# Reading a minibinder interface on a MoaD/ThiS family protein

A lone phenylalanine, set on a strand among small nonpolar side chains and a few charged ones, was the landmark of this binding site. It belonged to a MoaD/ThiS family protein from a Dehalococcoidia bacterium, the target of a helical minibinder of 93 residues.

Target sequence: MAARVYLPAQLARLYQLQPPLEVNGARVRDIIAELDRLYPGIKDRLTEGRSLRPYILVFVNREPADLDAQVPPDAEVRFVAAVAGGWRTKTFLNRSRRRE

Starting binder: SALEEFERLGRELLELFKRLAREYGESIAKFGRLFELIYRGMLEVIREPDPDAREDLITFLEILRDYIKEKVGDEEFERVLSRFMELFKELAQ

The two are predicted to dock like this:
């Protein structure tokens, strides 16, 4: 019943993970919550408040999805980075605290 | 040049998205909006190479290619997209 989850390439490298990850969750937001339980901090890399970060895309069985999308049993859930956003190494990693 | 052809094919894909969205509806329109965002990222990676970003951008194009093949089957879109992907892989090294 677990989904097969693929993370953005940089994030998988940062956490030293080998996709696909088998993760339980009925909706995309539940998948992210379980990912964060397993890998603390990963939710903040994918979301900002109640939304996906602007440059993070998610697909459930090849269909564009949002946080409320249902995840069927044995679904493929892919997270993709569209551009170098909040995790781009140089700019993102140089911030010690949030700025205006 | 390869970059000029890449940019021309990108514009062609945007026009093809408009045609397909009128015919096939909301899922294609969503992919079109995502492609506009992705295209900006592709230009950035071509200018300033990033292997992880390159991998993710190729993954998006593969998802799009498979979606079009399965749900639409538009030969012109598939041909232009295939060439666009080849050029991106070359330019983003």
């Amino acid at each position: 019943m677990a989904a097969r989850v693929y993370l953005p390439a940089q994030l998988a490298r940062l956490y030293q993970l080998q996709p696909p990850l088998e993760v339980n969750g009925a909706r995309v937001r539940d998948i992210i919550a379980e990912l964060d339980r397993l890998y603390p901090g990963i939710k903040d890399r994918l979301t900002e408040g109640r939304s996906l970060r602007p440059y993070i895309l998610v697909f459930v069985n090849r269909e564009p999805a949002d946080l409320d999308a249902q995840v069927p049993p044995d679904a493929e859930v892919r997270f993709v980075a569209a551009v170098a956003g909040g995790w781009r190494t140089k700019t993102f990693l140089n911030r010690s605290r949030r700025r205006e | 040049s390869a970059l000029e052809e890449f940019e021309r094919l990108g514009r062609e894909l945007l026009e093809l998205f408009k045609r397909l969205a009128r015919e096939y509806g909301e899922s294609i329109a969503k992919f079109g909006r995502l492609f506009e965002l992705i295209y900006r990222g592709m230009l950035e990676v071509i200018r300033e190479p990033d292997p992880d970003a390159r991998e993710d951008l190729i993954t998006f194009l593969e998802i799009l290619r498979d979606y079009i093949k399965e749900k639409v089957g538009d030969e012109e879109f598939e041909r232009v997209l295939s060439r666009f992907m080849e050029l991106f892989k070359e330019l983003a090294q």

Nothing was measured in a laboratory: every structure and every effect came from computation.

At the start, binder helix 2 lay against target Tyr55, Leu57, Phe59, Pro64 and Ala82. Helix 3 shared part of that surface and also reached target Pro8, Ala9 and Arg62. Each round made one or two swaps in the baseline, meaning the best binder so far.

## 1. Leu37Glu

Leu37Glu brought a large predicted loss and was dropped. The helix 2 leucine had rested on target Tyr55 and Ala82, whereas glutamate found no lasting partner. A carboxylate was probably a poor match for this nonpolar patch.

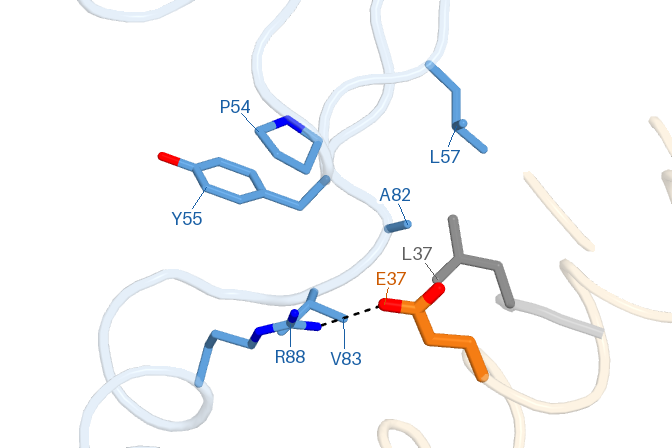
Leu37Glu, with the old side chain gray, the new one orange and target residues, including Tyr55 and Ala82, blue. Only one of the repeated predictions is pictured each time, with dashes for its possible hydrogen bonds; the description keeps to bonds found in a majority of the models.

## 2. Phe31Ile

Predicted affinity was far lower with Phe31Ile. The ring, on helix 2, had spanned target Phe59 and Pro64, but isoleucine reached only the proline, and binder Leu34 lost both. A shorter, branched side chain apparently could not cover the same surface.

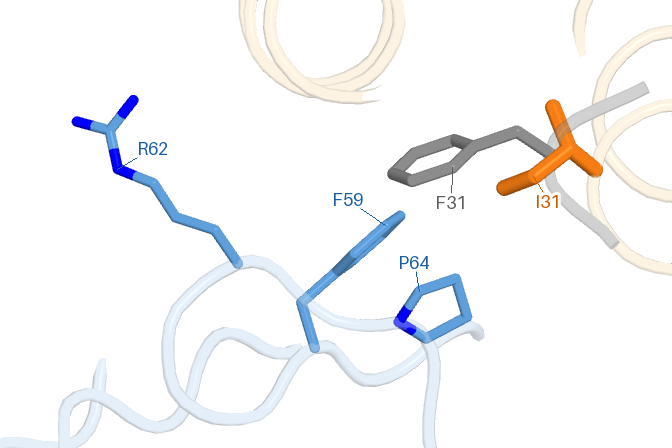
Phe31Ile beside target Phe59, Arg62 and Pro64.

## 3. Tyr67Arg

Tyr67Arg left predicted binding about the same and was not kept. Tyrosine, on helix 3, had only grazed target Arg62 and Glu63. Arginine formed a salt bridge with the glutamate but also sat near the target arginine, so attraction and repulsion may have offset each other.

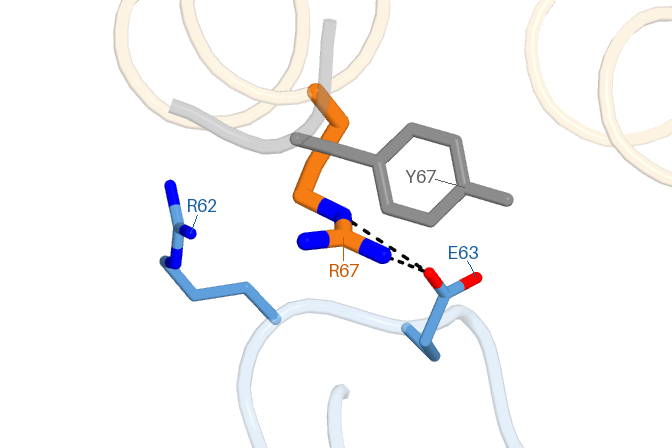
Tyr67Arg with target Arg62 and Glu63.

## 4. Ser27Val and Asp56Leu

Together, Ser27Val and Asp56Leu were predicted to destabilize the complex severely. Binder Ser27 had merely brushed target Glu63, while Asp56 on helix 3 had nestled against target Pro8, Ala9 and Ala81 and hydrogen-bonded to the Ala9 backbone. Leucine's side chain cannot make that bond, a plausible cause, but the variant could not be placed reliably on the target.

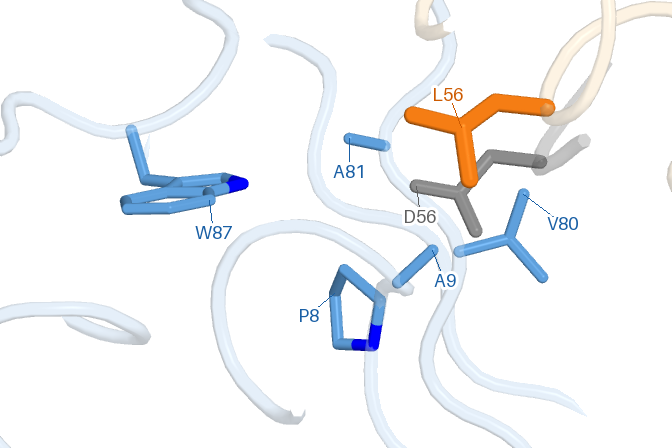
Asp56Leu near target Pro8, Ala9 and Ala81.

## 5. Ile38Tyr and Tyr67Asn

The predicted effect of Ile38Tyr with Tyr67Asn was neutral, and the baseline stood. Tyr38 kept isoleucine's contact with target Ala82, added target Leu57 and hydrogen-bonded to the backbone of target Tyr55. Binder Asn67 bonded to the backbone of target Arg62. However, the binder shifted and its Phe31 and Leu34 left target Phe59, perhaps cancelling any benefit.

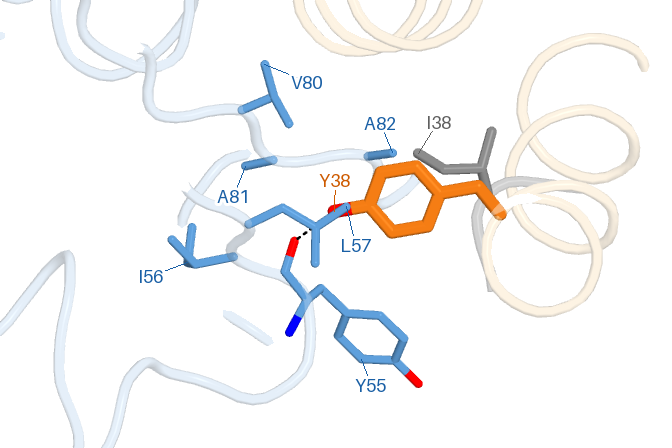
Ile38Tyr among target Tyr55, Leu57 and Ala82.

## 6. Leu34Val and Asp56Met

Leu34Val plus Asp56Met was predicted to weaken binding greatly. Leu34, on helix 2, had covered target Leu57, Phe59 and Pro64. Shortening it and removing the aspartate's hydrogen bond could both have mattered, but the modelled arrangement was too uncertain to interpret.

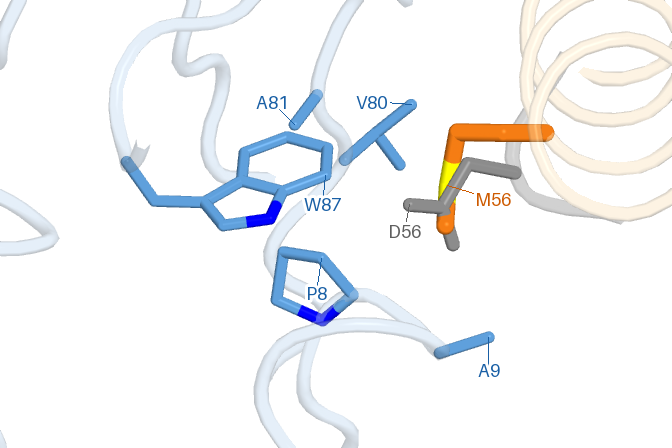
Asp56Met with target Pro8, Ala9 and Ala81.

## 7. Arg40Lys and Phe60Met

A large predicted loss followed Arg40Lys and Phe60Met. Neither side chain at binder position 40 engaged the target steadily, making position 60 the likelier cause. Its ring had lain on target Leu57 and Phe59; methionine kept the leucine but traded the phenylalanine for target Val80, Ala81 and Ala82. Those contacts seemingly could not replace ring-to-ring packing.

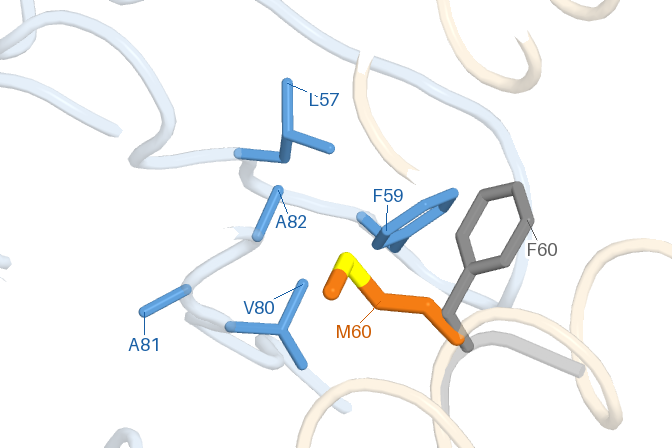
Phe60Met amid target Leu57, Phe59, Val80, Ala81 and Ala82.

## 8. Leu37Phe

Leu37Phe made little difference to predicted affinity, so leucine stayed. The ring held on to target Ala82 and exchanged target Tyr55 for Ala84. Alongside round 1, this suggested that nonpolar character mattered more here than exact shape.

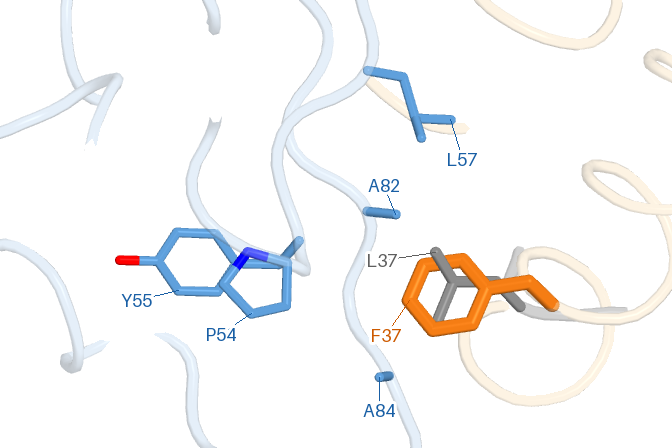
Leu37Phe near target Tyr55, Ala82 and Ala84.

## 9. Leu34Asn and Ile38Val

Leu34Asn with Ile38Val gave a predicted gain, and both entered the baseline. Asn34 touched target Leu57 but gave up target Phe59 and Pro64, while Val38 only skimmed target Leu57 and Ala82. These thinner contacts did not explain the result. Binder Asp56 gained a hydrogen bond to the backbone of target Ala81, so the pair may have helped helix 3 settle, though neither swap could be credited alone.

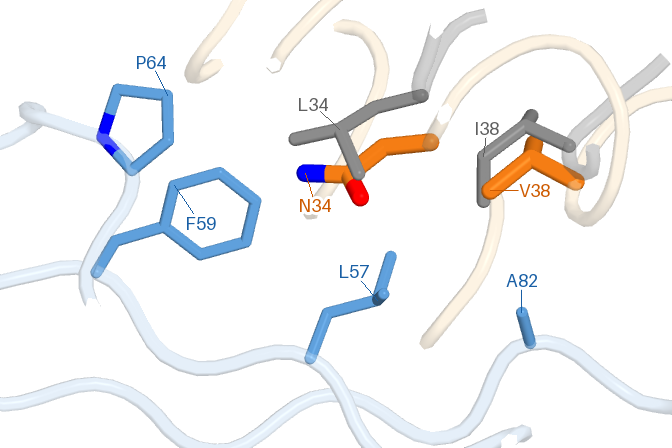
Leu34Asn and Ile38Val with target Leu57, Phe59, Pro64 and Ala82.

## 10. Phe31Asp and Glu48Ile

For Phe31Asp and Glu48Ile, the predicted effect was strongly negative. Binder position 48, in a loop, had no stable contact before or after. Asp31 lost target Phe59 and scarcely reached target Pro64, and the new bond to target Ala81 disappeared. As in round 2, removing the ring was the probable cause.

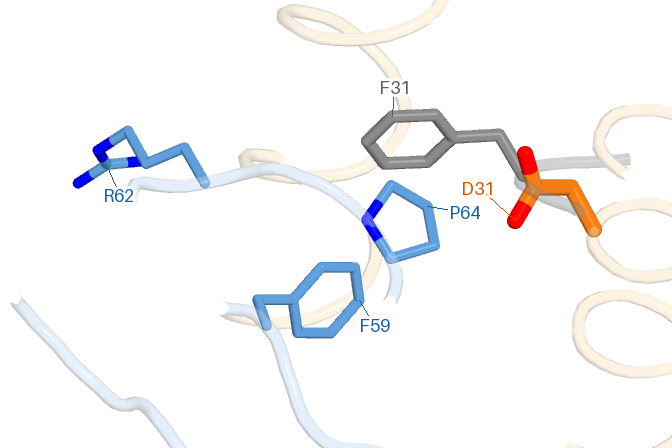
Phe31Asp beside target Phe59, Arg62 and Pro64.

## 11. Phe31Tyr and Glu70Tyr

Predicted affinity was lower after Phe31Tyr and Glu70Tyr. Tyr31 preserved the ring's packing and added a hydrogen bond to the backbone of target Arg62. Tyr70 forfeited glutamate's salt bridge to that arginine, and binder Asp56 lost its bond to target Ala81. Either loss might have contributed.

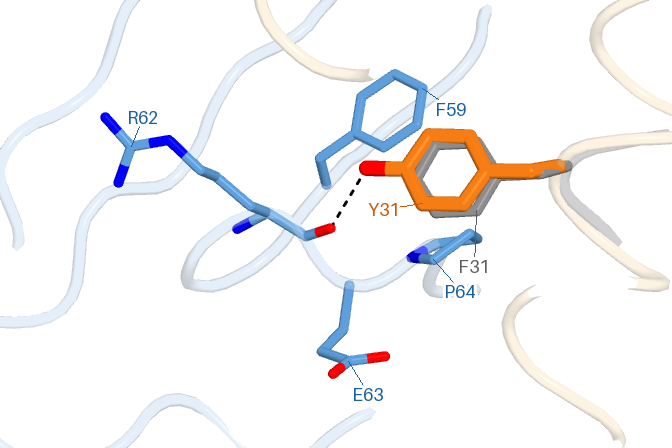
Phe31Tyr with target Phe59, Arg62, Glu63 and Pro64.

## 12. Asn34Phe

Asn34Phe was predicted to weaken binding, so asparagine remained. Where it had touched only target Leu57, phenylalanine also covered target Phe59 and Pro64. Yet binder Asp56 again lost its bond to target Ala81, suggesting that extra bulk on helix 2 disturbed the fit of helix 3.

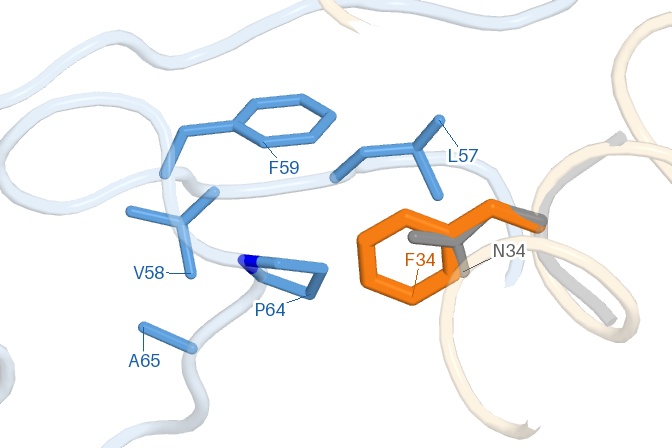
Asn34Phe among target Leu57, Phe59 and Pro64.

## 13. Asp56Leu and Tyr67His

Asp56Leu combined with Tyr67His produced a large predicted loss. The aspartate had bonded to the backbones of target Ala9 and Ala81, and the tyrosine had leaned on target Glu63. No trustworthy placement emerged for the variant. Earlier tolerance at binder position 67 pointed toward the missing aspartate.

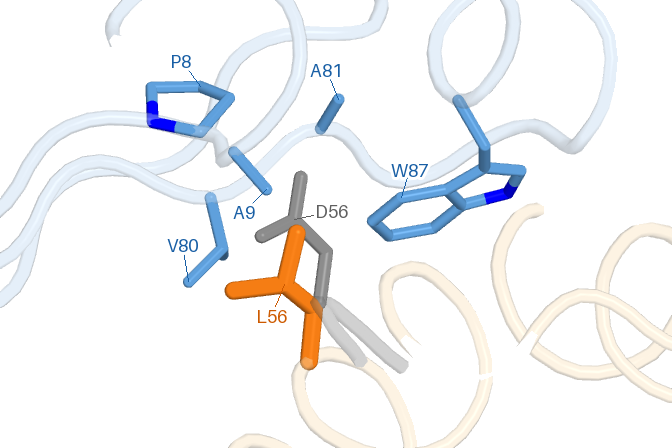
Asp56Leu alongside target Pro8, Ala9, Val80 and Ala81.

## 14. Leu57Gln

Leu57Gln was predicted to strengthen binding and joined the baseline. This binder leucine, on helix 3, had made only glancing contact with target Ala81, Ala82 and Val83. Glutamine hydrogen-bonded to the backbone of target Ala82, while binder Asp50 and Ala53 gained contact with target Ala84. An amide probably suited this exposed backbone better than a loosely packed hydrocarbon.

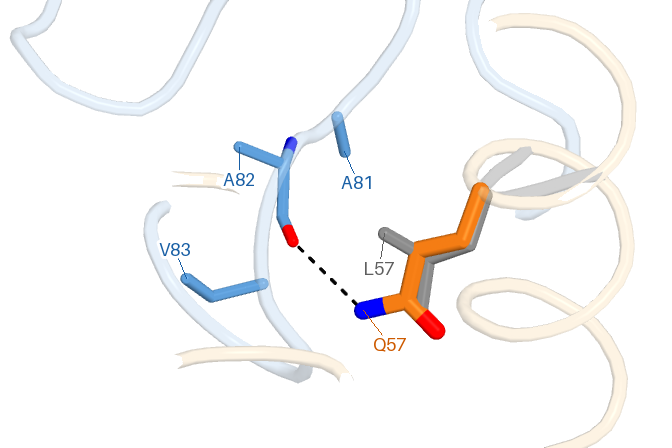
Leu57Gln with target Ala81, Ala82 and Val83.

## 15. Phe31Tyr and Asn34Leu

Predicted affinity held level with Phe31Tyr and Asn34Leu, and neither was adopted. Tyr31 again kept the ring contacts and bonded to the backbone of target Arg62, while Leu34 regained target Phe59 and Pro64. The bond to target Ala81 survived this time. Both side chains seemed acceptable, at least together.

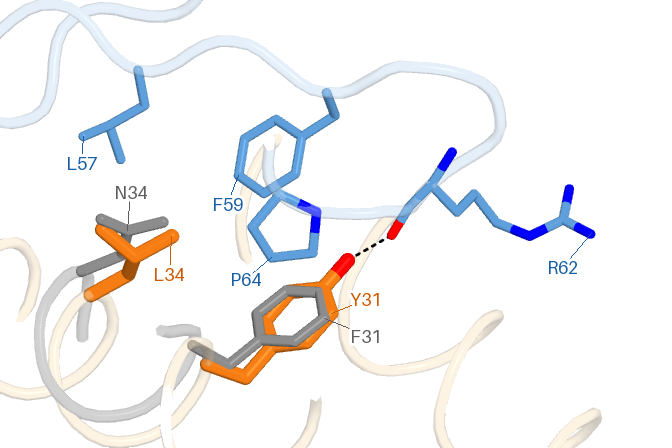
Phe31Tyr and Asn34Leu near target Leu57, Phe59, Arg62 and Pro64.

## 16. Asn34Val and Asp56Gln

Asn34Val and Asp56Gln were predicted to destabilize the complex greatly. Valine touched target Leu57 just as asparagine had. Glutamine retained only target Pro8, losing both of the aspartate's backbone bonds, and the binder shifted. Polarity alone appeared insufficient at position 56.

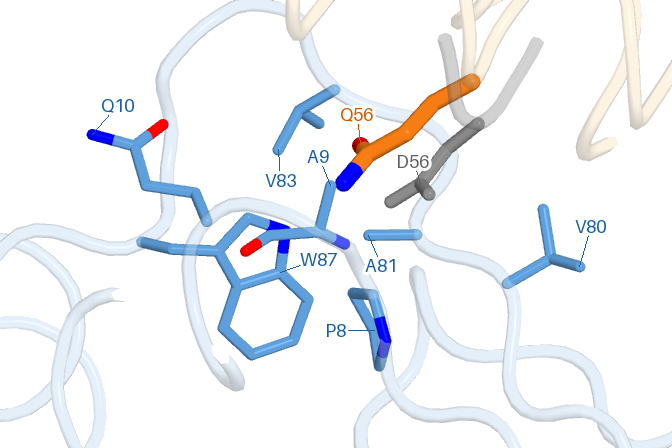
Asp56Gln amid target Pro8, Ala9, Val80 and Ala81.

## 17. Ile63Leu and Glu70Asp

Ile63Leu with Glu70Asp had no clear predicted effect, leaving the baseline in place. Leucine matched isoleucine's contacts with target Phe59, Arg62 and Arg78. The shorter Asp70 lost the salt bridge to target Arg62, but binder Asp66 took it over, possibly compensating.

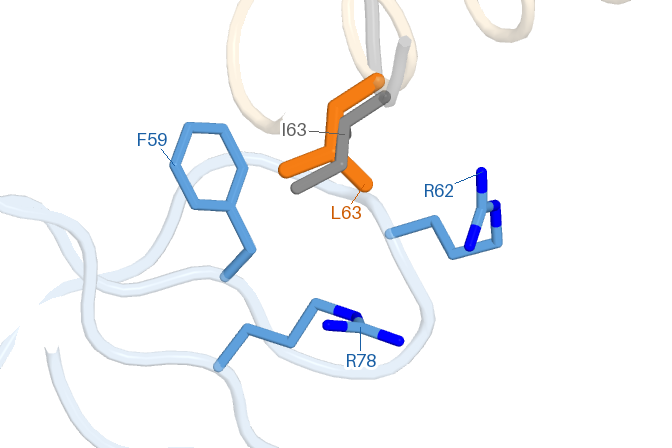
Ile63Leu beside target Phe59, Arg62 and Arg78.

## 18. Phe31Leu and Glu55Asp

The predicted effect of Phe31Leu and Glu55Asp was negative. Leu31 kept target Pro64 but missed target Phe59, and Asp55 hardly reached target Ala9, on which glutamate had rested. The bond to target Ala81 also vanished. This fitted a preference for a ring at binder position 31, although the swaps were not separated.

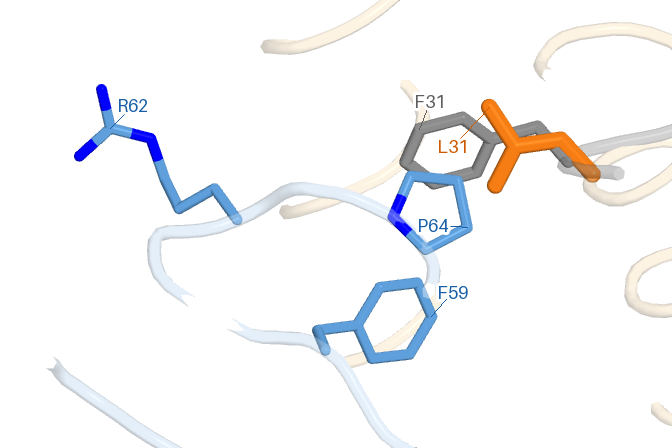
Phe31Leu with target Phe59, Arg62 and Pro64.

## The resulting design

The best design carried Leu34Asn, Ile38Val and Leu57Gln, and its predicted affinity was far higher than that of the starting binder. Its interface was modelled with confidence.

Final binder: SALEEFERLGRELLELFKRLAREYGESIAKFGRNFELVYRGMLEVIREPDPDAREDQITFLEILRDYIKEKVGDEEFERVLSRFMELFKELAQ

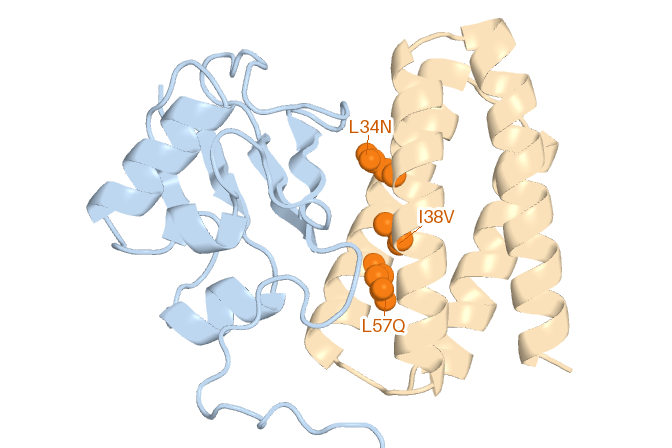
The final complex, with the target pale blue, the binder pale orange and side chains that differ from the start as orange spheres.

## What this target wants from a binder

The predictions favored aromatic rings at binder positions 31 and 60, both against target Phe59, and a nonpolar side chain at 37 beside target Ala82. They also favored hydrogen bonds to the target backbone, from binder Asp56 to target Ala9 and Ala81 and from binder Gln57 to target Ala82. Single swaps supported the choices at 31, 37 and 57, whereas the case for 56 and 60 rested on paired swaps.

Binder Asn34 and Val38 were favored as a pair, although leucine at 34 remained acceptable alongside Tyr31. Binder positions 63, 67 and 70, near target Arg62 and Glu63, allowed some variation without a predicted gain.

The changes to avoid, by these predictions, were replacing Asp56, removing either ring, placing a carboxylate at 31 or 37, and putting phenylalanine at 34.